# Antibody Fv variants against Protein Tlp homolog

Target, Protein Tlp homolog from Bacillota: MAKPDNRADNEVHLQNHIDHTLANLREAEDYLDDHADEIPSDEKQAIEAKNDRRKSSINAFIAEKKDEARR

Starting Fv, numbered sequentially along each chain: VH: EVQLVQSGAEVKKPGSSVKVSCKASGGILSYLAISWVRQAPGQGLEWMGVIRISRGTINYAQKFQGRVTITADESTSTAYMELSSLRSEDTAVYYCARGYIFMQYDFGFIYWGQGTLVTVSS VL: NFMLTQPHSVSESPGKTVTISCTRSSGSIGDAEVQWYQQRPGSAPTTVIYDNSWRPSGVPDRFSGSIDSSSNSASLTISGLKTEDEADYYCQSADIDKNLVVFGGGTKLTVL

Backbone model:
Amino acid sequence: MAKPDNRADNEVHLQNHIDHTLANLREAEDYLDDHADEIPSDEKQAIEAKNDRRKSSINAFIAEKKDEARR
Amino acid sequence: EVQLVQSGAEVKKPGSSVKVSCKASGGILSYLAISWVRQAPGQGLEWMGVIRISRGTINYAQKFQGRVTITADESTSTAYMELSSLRSEDTAVYYCARGYIFMQYDFGFIYWGQGTLVTVSS
Amino acid sequence: NFMLTQPHSVSESPGKTVTISCTRSSGSIGDAEVQWYQQRPGSAPTTVIYDNSWRPSGVPDRFSGSIDSSSNSASLTISGLKTEDEADYYCQSADIDKNLVVFGGGTKLTVL
């Protein structure tokens, strides 16, 4: 028999990760929309690359959250 | 390019205050969060606090609450850290540091100032 | 508040691989992104790993970072060790709920 199931705590934790990652993504997108031409190109590229990672992380968190909810 | 340039070394007496400046270039200052980090001789890095410049929103490490004041002047793109009631154990190199832009849940540093040695001795 | 615990020192020979651990005392290592800083004597820190595993421009790909939720830790791995890698290394994370930055105690890497 497996350890005690804390599925509800895991789901809340995953939702917090989704929310925090979305908040960072939105702030970074707003910054780029408003100011991309005013910042160094290497910083712009780093922010864009991090936003791509954020989108991937959000998708992974959502999938993991669905798996937790189905259990 | 991106630079954080700090004011020069200072020698202070116990009980006095010190104010270190950190001039940020490259990027839009109102979107930055500037942290202050110190390092005593032979010791590790110790976070002191952060200011989010556009709102003046400030968080201090509990250890420094009441003795540290972090401010910023957007017109000169400069952040300041003032530490009061200095003691000999406040002798350290003081760094300013920042990430790419302020993001509410992103606390990493990419750019570091050169450091400012503050020596507290009688 | 949580602590980040690193070994005080590690050593390894040139050309070999070293891993420096960073263990979070409470809460999940995955709650916030982990950074790694390199500091040579007399110099300001520089960032070698950002966002768990991302390398800033100019950092060699022999530096890598990872997260392990089962041990509640992050790791910095340096392969193909060079003598210029001899430095102090600090991990850093954050208490997101309290908006506080947390540093590890630092690890002195000696390359023999």
């Amino acid at each position: 028999m497996a350890k005690p199931d804390n599925r509800a705590d895991n789901e809340v934790h995953l939702q917090n990760h989704i929310d925090h990652t979305l908040a960072n993504l939105r702030e970074a997108e707003d910054y780029l929309d408003d100011h991309a031409d005013e910042i160094p190109s290497d910083e712009k590229q780093a922010i864009e690359a991090k936003n791509d990672r954020r989108k991937s992380s959000i998708n992974a968190f959502i999938a993991e959250k669905k798996d937790e909810a189905r259990r | 390019e991106v630079q954080l340039v700090q004011s020069g070394a200072e020698v202070k007496k116990p009980g006095s205050s010190v104010k270190v400046s950190c001039k940020a270039s490259g990027g839009i200052l109102s979107y930055l969060a500037i942290s202050w980090v110190r390092q005593a001789p032979g010791q590790g890095l110790e976070w002191m606090g952060v200011i989010r410049i556009s709102r003046g929103t400030i968080n201090y490490a509990q250890k420094f609450q009441g003795r540290v004041t972090i401010t910023a002047d957007e017109s000169t793109s400069t952040a300041y850290m003032e530490l009061s009631s200095l003691r000999s154990e406040d002798t350290a190199v003081y760094y300013c540091a920042r990430g790419y832009i302020f993001m509410q849940y992103d606390f990493g540093f990419i750019y570091w100032g050169q450091g400012t040695l503050v020596t507290v001795s009688s | 508040n949580f602590m980040l615990t690193q070994p005080h020192s590690v050593s390894e020979s040139p050309g070999k691989t070293v891993t420096i651990s960073c263990t979070r005392s409470s809460g999940s290592i995955g709650d916030a992104e982990v950074q790694w800083y390199q500091q040579r004597p007399g110099s300001a820190p520089t960032t070698v790993i950002y966002d768990n595993s991302w390398r800033p421009s100019g950092v060699p790909d022999r530096f890598s970072g990872s997260i392990d939720s089962s041990s509640n830790s992050a790791s910095l791995t340096i392969s193909g060790l060079k003598t210029e890698d001899e430095a102090d290394y600090y991990c850093q994370s954050a208490d997101i709920d309290k908006n506080l930055v947390v540093f590890g105690g630092g690890t002195k890497l000696t390359v023999l």

All structures and effects on binding described here are computed rather than measured.

## The heavy CDR-H3 loop

For the heavy Met103Lys mutant, we'd expect weaker binding than for the starting Fv, which remains the parent. Methionine rests against target Asn24 and Arg54, whereas the lysine cannot be placed reliably. A positive charge near target Arg54 may be unfavorable, but the uncertain structure makes this tentative.

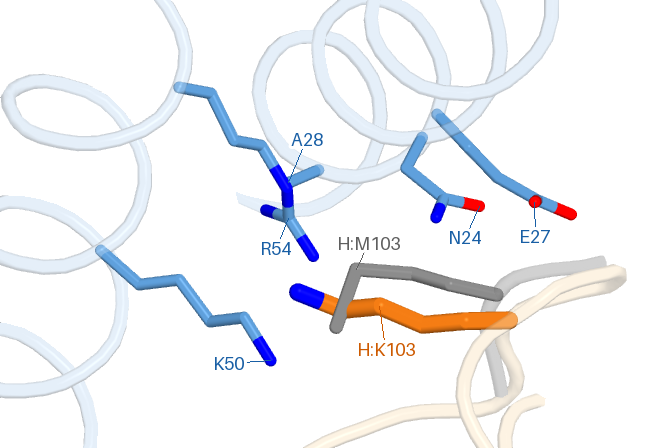
Heavy Met103Lys is shown with the old side chain in gray, the new one in orange, and target Asn24, Glu27, Ala28, Lys50 and Arg54 in blue. Throughout, dashed lines are the polar contacts of just the one model drawn; the text goes by what most predictions agree on, which may be fewer bonds.

It would seem that heavy Tyr100Leu and Gln104Glu together leave predicted affinity where it was, and neither is kept. Tyrosine lies against target Glu43 and Ala46, and leucine against Ala46 and Ile47. The backbone hydrogen bond from heavy position 104 moves from target Glu27 to Asn24, so the pair appears to trade contacts of similar worth.

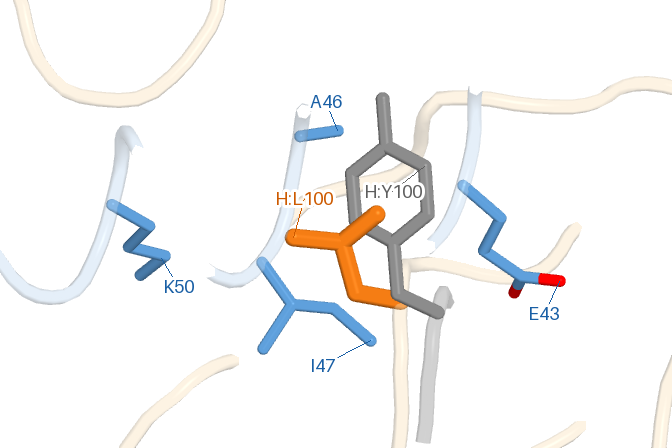
Heavy Tyr100Leu is shown with target Glu43, Ala46, Ile47 and Lys50.

Heavy Phe102Ala is predicted to improve binding, and this mutant becomes the parent. Both phenylalanine and alanine only graze target Glu27, so the contacts do not explain the gain.

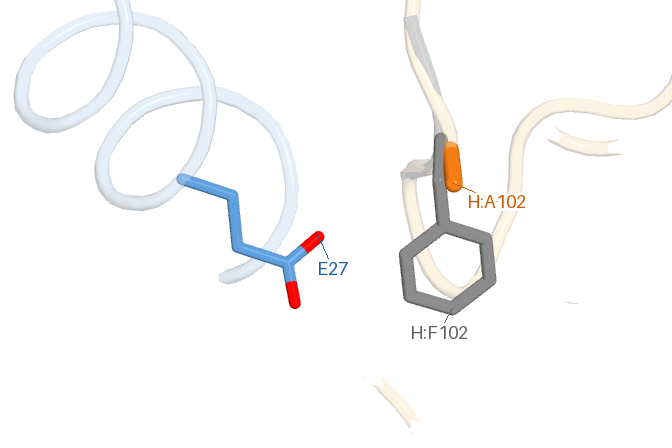
Heavy Phe102Ala is shown beside target Glu27.

Here heavy Arg98Asn lowers computed binding and is dropped. Arginine forms a salt bridge with target Glu43, while the shorter, neutral asparagine makes no lasting contact. Heavy Tyr31 also loses its hydrogen bond to target His35, suggesting that the charge pair helps position neighboring CDR-H1.

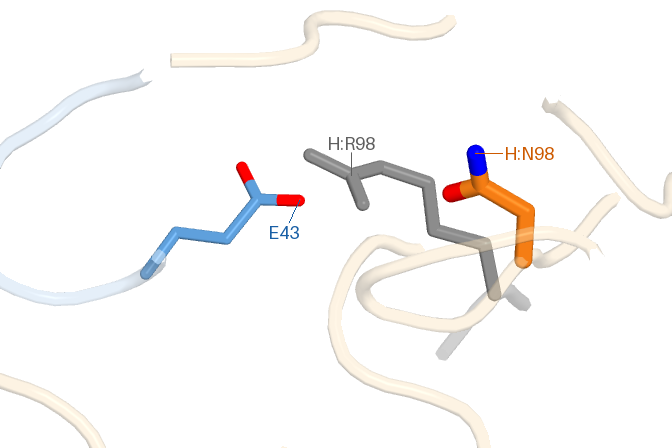
Heavy Arg98Asn is shown beside target Glu43.

For the heavy Ala102Ser mutant, we'd expect binding on par with the parent's, so alanine stays. Serine likewise only brushes target Glu27. Elsewhere, heavy Ile101 meets target Ile47 and light Asp51 gains a salt bridge to target Lys50, without a net benefit.

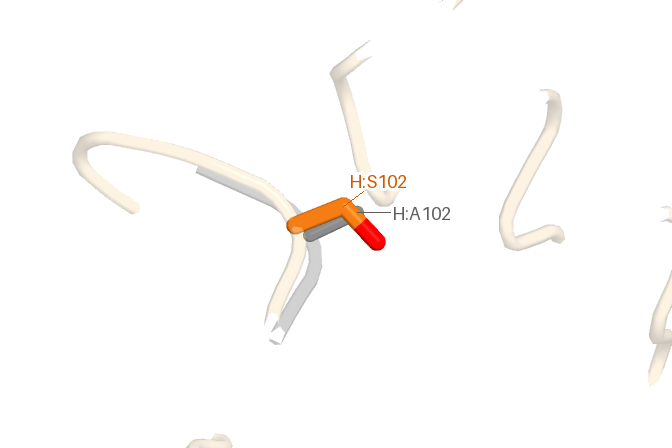
Heavy Ala102Ser is shown, with no target residue close enough to draw.

Heavy Ala102Tyr would seem to leave modelled affinity unchanged and is not kept. Tyrosine also makes only glancing contact with target Glu27. Because this large ring does as well as alanine, size alone cannot explain the earlier benefit of removing phenylalanine.

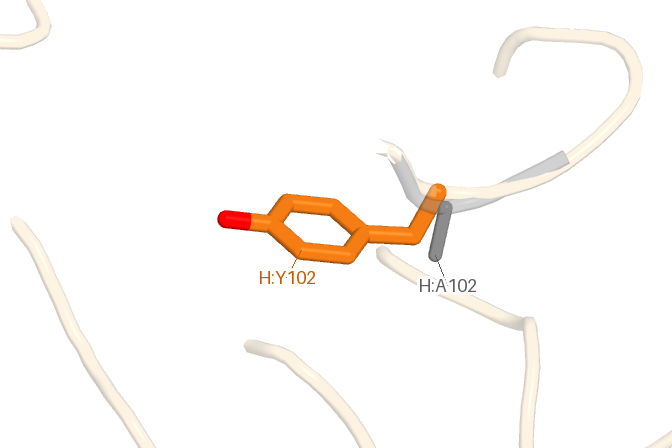
Heavy Ala102Tyr is shown, with no target residue in drawing range.

## Light CDR-L1 and heavy CDR-H3

Light Gly30Phe probably makes no difference to predicted binding, and the parent keeps glycine. Where glycine skims target His17, phenylalanine forms a backbone hydrogen bond to it and lies against target His13 and Leu14. Light Ser28 and heavy Met103 also gain contacts, but heavy Tyr100 leaves target Glu43, Ala46 and Ile47 for Lys50. Gains on one side of the interface may be offset on the other.

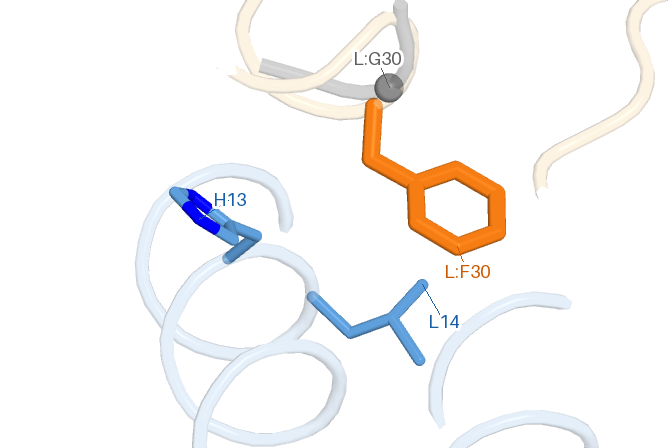
Light Gly30Phe is shown with target His13 and Leu14, with the old binder overlaid on the new pose.

Here heavy Ile101Ala raises predicted binding and is carried forward. Isoleucine contacts target Ala28 and Tyr31, and alanine retains only the latter. Heavy Gln104 gains a backbone hydrogen bond to target Asn24, while heavy Met103 loses touch with target Arg54. Removing the branched side chain may let the loop backbone settle better against the helix.

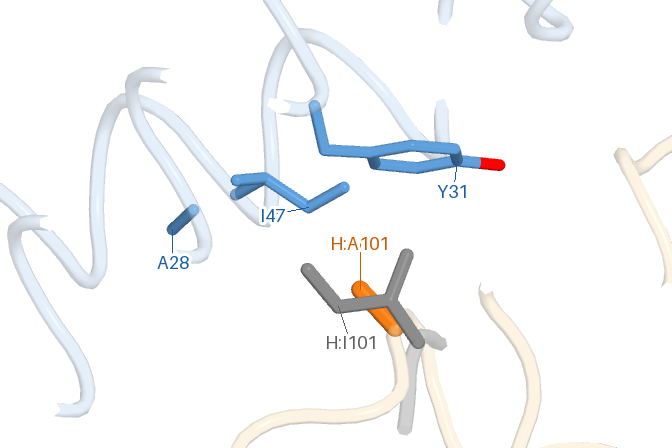
Heavy Ile101Ala is shown with target Ala28, Tyr31 and Ile47.

For the heavy Asp106Trp mutant, we'd expect binding to be weaker than the parent's, and aspartate stays. Its carboxylate pairs with target Lys50 and Arg54, whereas the bulky, neutral tryptophan finds no stable partner. Other contacts rearrange: heavy Gln104 loses its bond to target Asn24, for example, and heavy Arg52 gains a salt bridge to target Glu27. The new contacts apparently cannot replace an acid facing this basic patch.

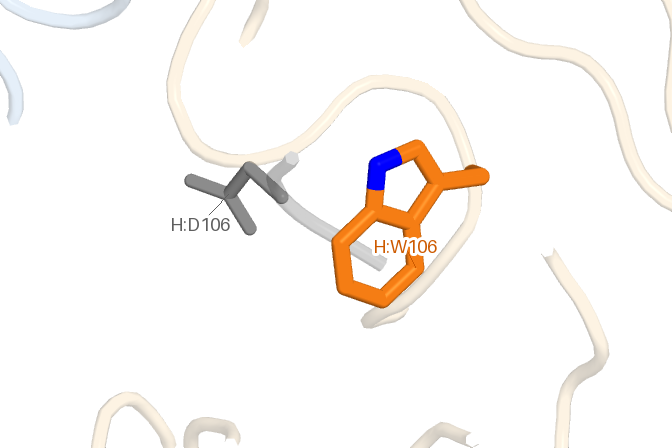
Heavy Asp106Trp is shown with the old binder overlaid on the new pose and no target residue close enough to draw.

## The light framework, the base of CDR-H3 and CDR-L1

It would seem that light Tyr50Glu leaves predicted affinity higher, and the mutant becomes the parent. This framework tyrosine lies just within reach of target Ala46 and Arg53, while glutamate forms salt bridges with target Lys50 and Arg53. Heavy Val2, Tyr100 and Met103 add packing, although light Asp31 loses a hydrogen bond to target His17. Matching the local positive charge is the likely benefit.

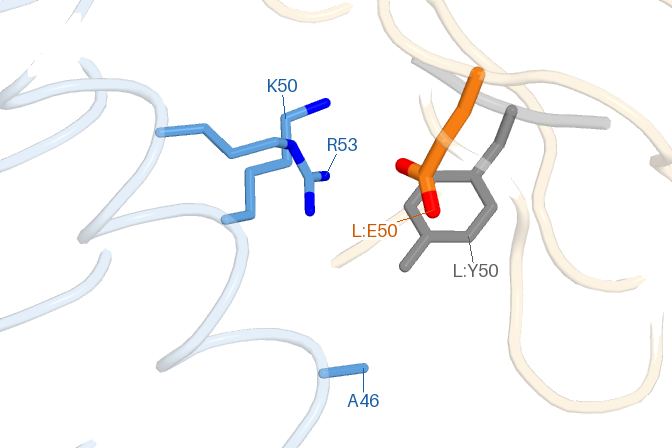
Light Tyr50Glu is shown with target Ala46, Lys50 and Arg53.

Heavy Arg98Lys is expected to make no difference to binding, so arginine stays. Lysine preserves the salt bridge to target Glu43, though heavy Val2, heavy Met103 and light Asp51 lose contacts. Set beside the asparagine mutant, this suggests that the position needs a long, positively charged side chain, and that either kind serves.

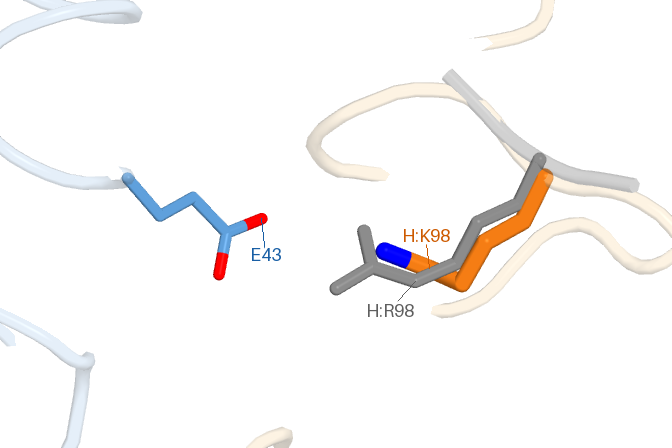
Heavy Arg98Lys is shown beside target Glu43.

Here light Ser28Arg raises modelled binding and joins the parent. Serine scarcely reaches target Lys3. Arginine extends from CDR-L1 along target Asp9, Asn10 and His13, forming a salt bridge with the aspartate and hydrogen bonds with the others. Light Asp31 also settles against target His13, while heavy Val2 and Met103 lose contacts. Length and positive charge probably suit this polar stretch of helix.

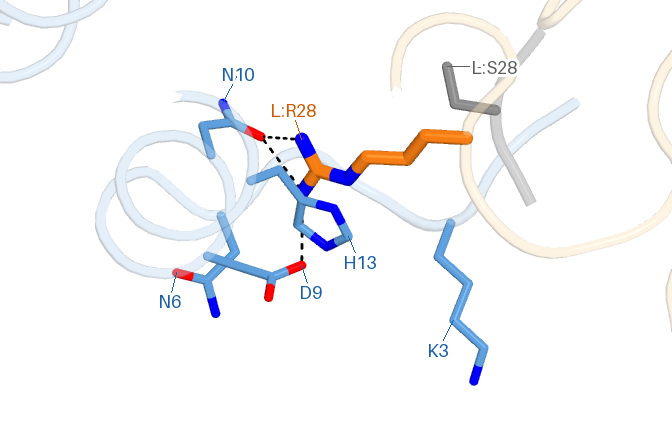
Light Ser28Arg is shown with target Lys3, Asn6, Asp9, Asn10 and His13.

## The heavy and light loops across the site

Heavy Leu29Phe and Met103Ala together are predicted to improve binding, and both are carried forward. Neither leucine nor phenylalanine at heavy position 29, in CDR-H1, contacts the target consistently. Methionine lies against target Asn24 and Ala28, whereas alanine only grazes target Asn24, Glu27 and Arg54.

Elsewhere, target Glu43 gains packing from heavy Val2 and a hydrogen bond from the heavy Gly27 backbone. Heavy Ile28 reaches target Ile39, and light Glu50 loses its salt bridge to target Lys50. The heavy chain may be seated better, but neither mutation can be credited alone.

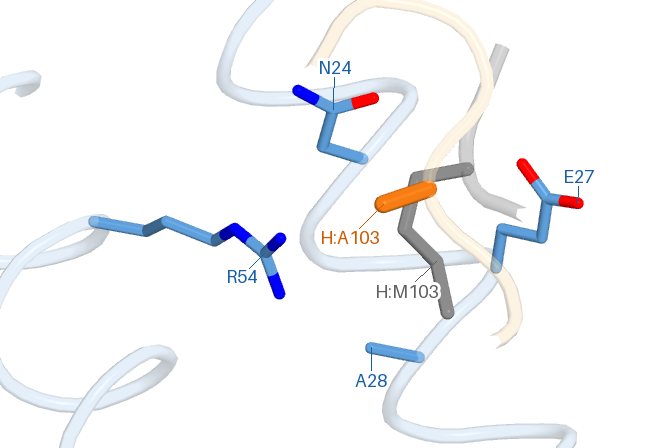
Heavy Met103Ala is shown with target Asn24, Glu27, Ala28 and Arg54.

For the light Gly30Asn mutant, we'd expect binding to match the parent's, and glycine stays. Both residues hydrogen-bond to target His17 through the backbone, which may be why adding a side chain matters little.

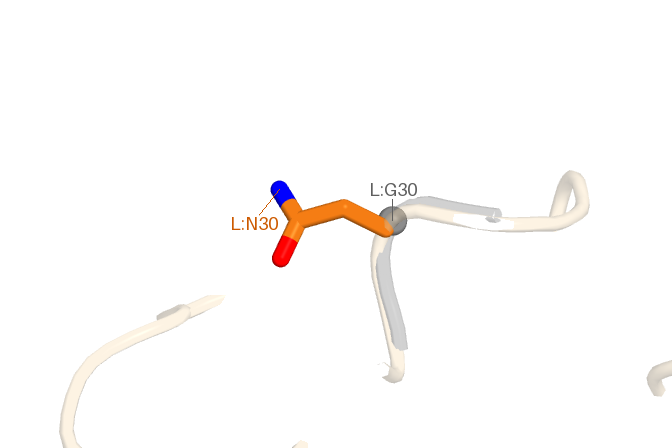
Light Gly30Asn is shown, with no target residue near enough to draw.

Heavy Gly27Lys would seem to leave computed affinity lower and is dropped. The glycine backbone hydrogen-bonds to target Glu43, while lysine merely brushes target Glu38. Heavy Ile28 loses its backbone bond to target Tyr31 and its contact with target Ile39, and heavy Val2 parts from target Glu43. Glycine may permit a close approach or a backbone shape that lysine cannot.

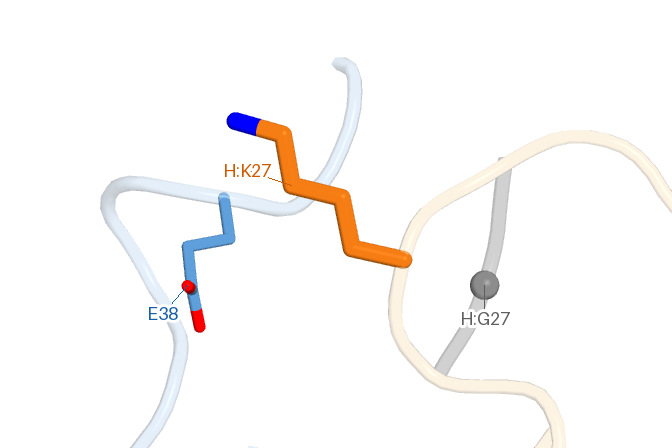
Heavy Gly27Lys is shown beside target Glu38, with the old binder overlaid on the new pose.

Light Trp54Leu probably has no effect on predicted binding and is not kept. Either side chain at this CDR-L2 position rests on target Arg53, so the aromatic ring appears dispensable. Nearby polar contacts reshuffle: light Glu50 switches from target Arg53 to Lys50, light Asp51 gains contacts with target Arg53, and heavy Tyr100 and Asp106 lose bonds to this patch.

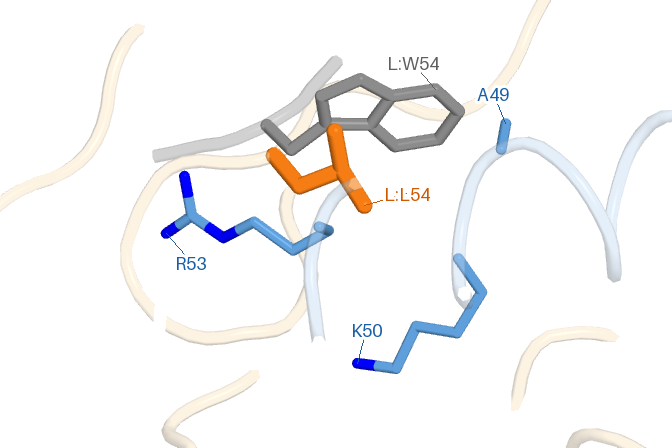
Light Trp54Leu is shown with target Ala49, Lys50 and Arg53.

## The whole interface

The best design carries heavy Leu29Phe, Ile101Ala, Phe102Ala and Met103Ala with light Ser28Arg and Tyr50Glu. It is predicted to bind far better than the starting Fv, and its interface is modelled with confidence.

Final Fv: VH: EVQLVQSGAEVKKPGSSVKVSCKASGGIFSYLAISWVRQAPGQGLEWMGVIRISRGTINYAQKFQGRVTITADESTSTAYMELSSLRSEDTAVYYCARGYAAAQYDFGFIYWGQGTLVTVSS VL: NFMLTQPHSVSESPGKTVTISCTRSSGRIGDAEVQWYQQRPGSAPTTVIEDNSWRPSGVPDRFSGSIDSSSNSASLTISGLKTEDEADYYCQSADIDKNLVVFGGGTKLTVL

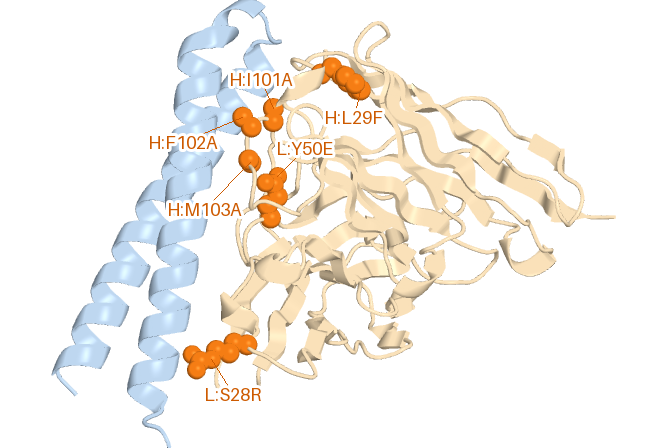
The final complex is shown with the target in pale blue, the binder in pale orange and the side chains that differ from the start as orange spheres.

The predictions favor charges matched to each part of the target. Acids at heavy 106 and light 33, 50 and 51 face the patch of target Lys50, Arg53 and Arg54. Arginine or lysine at heavy 98 pairs with target Glu43, and arginine at light 28 reaches target Asp9, Asn10 and His13. Nonpolar and aromatic packing comes from heavy Ile28, Tyr31, Tyr100 and Tyr105 and light Trp54 and Ile96, although most of these are not varied.

Close to the target helices, the predictions favor glycine at heavy 27 and alanine at heavy 101. Alanine at heavy 103 is supported only alongside phenylalanine at heavy 29. Heavy 102 accepts alanine, serine or tyrosine, and light 30 and 54 tolerate the substitutions tried. The models argue against removing the charge at heavy 98 or 106, placing lysine at heavy 27 or 103, and retaining phenylalanine at heavy 102.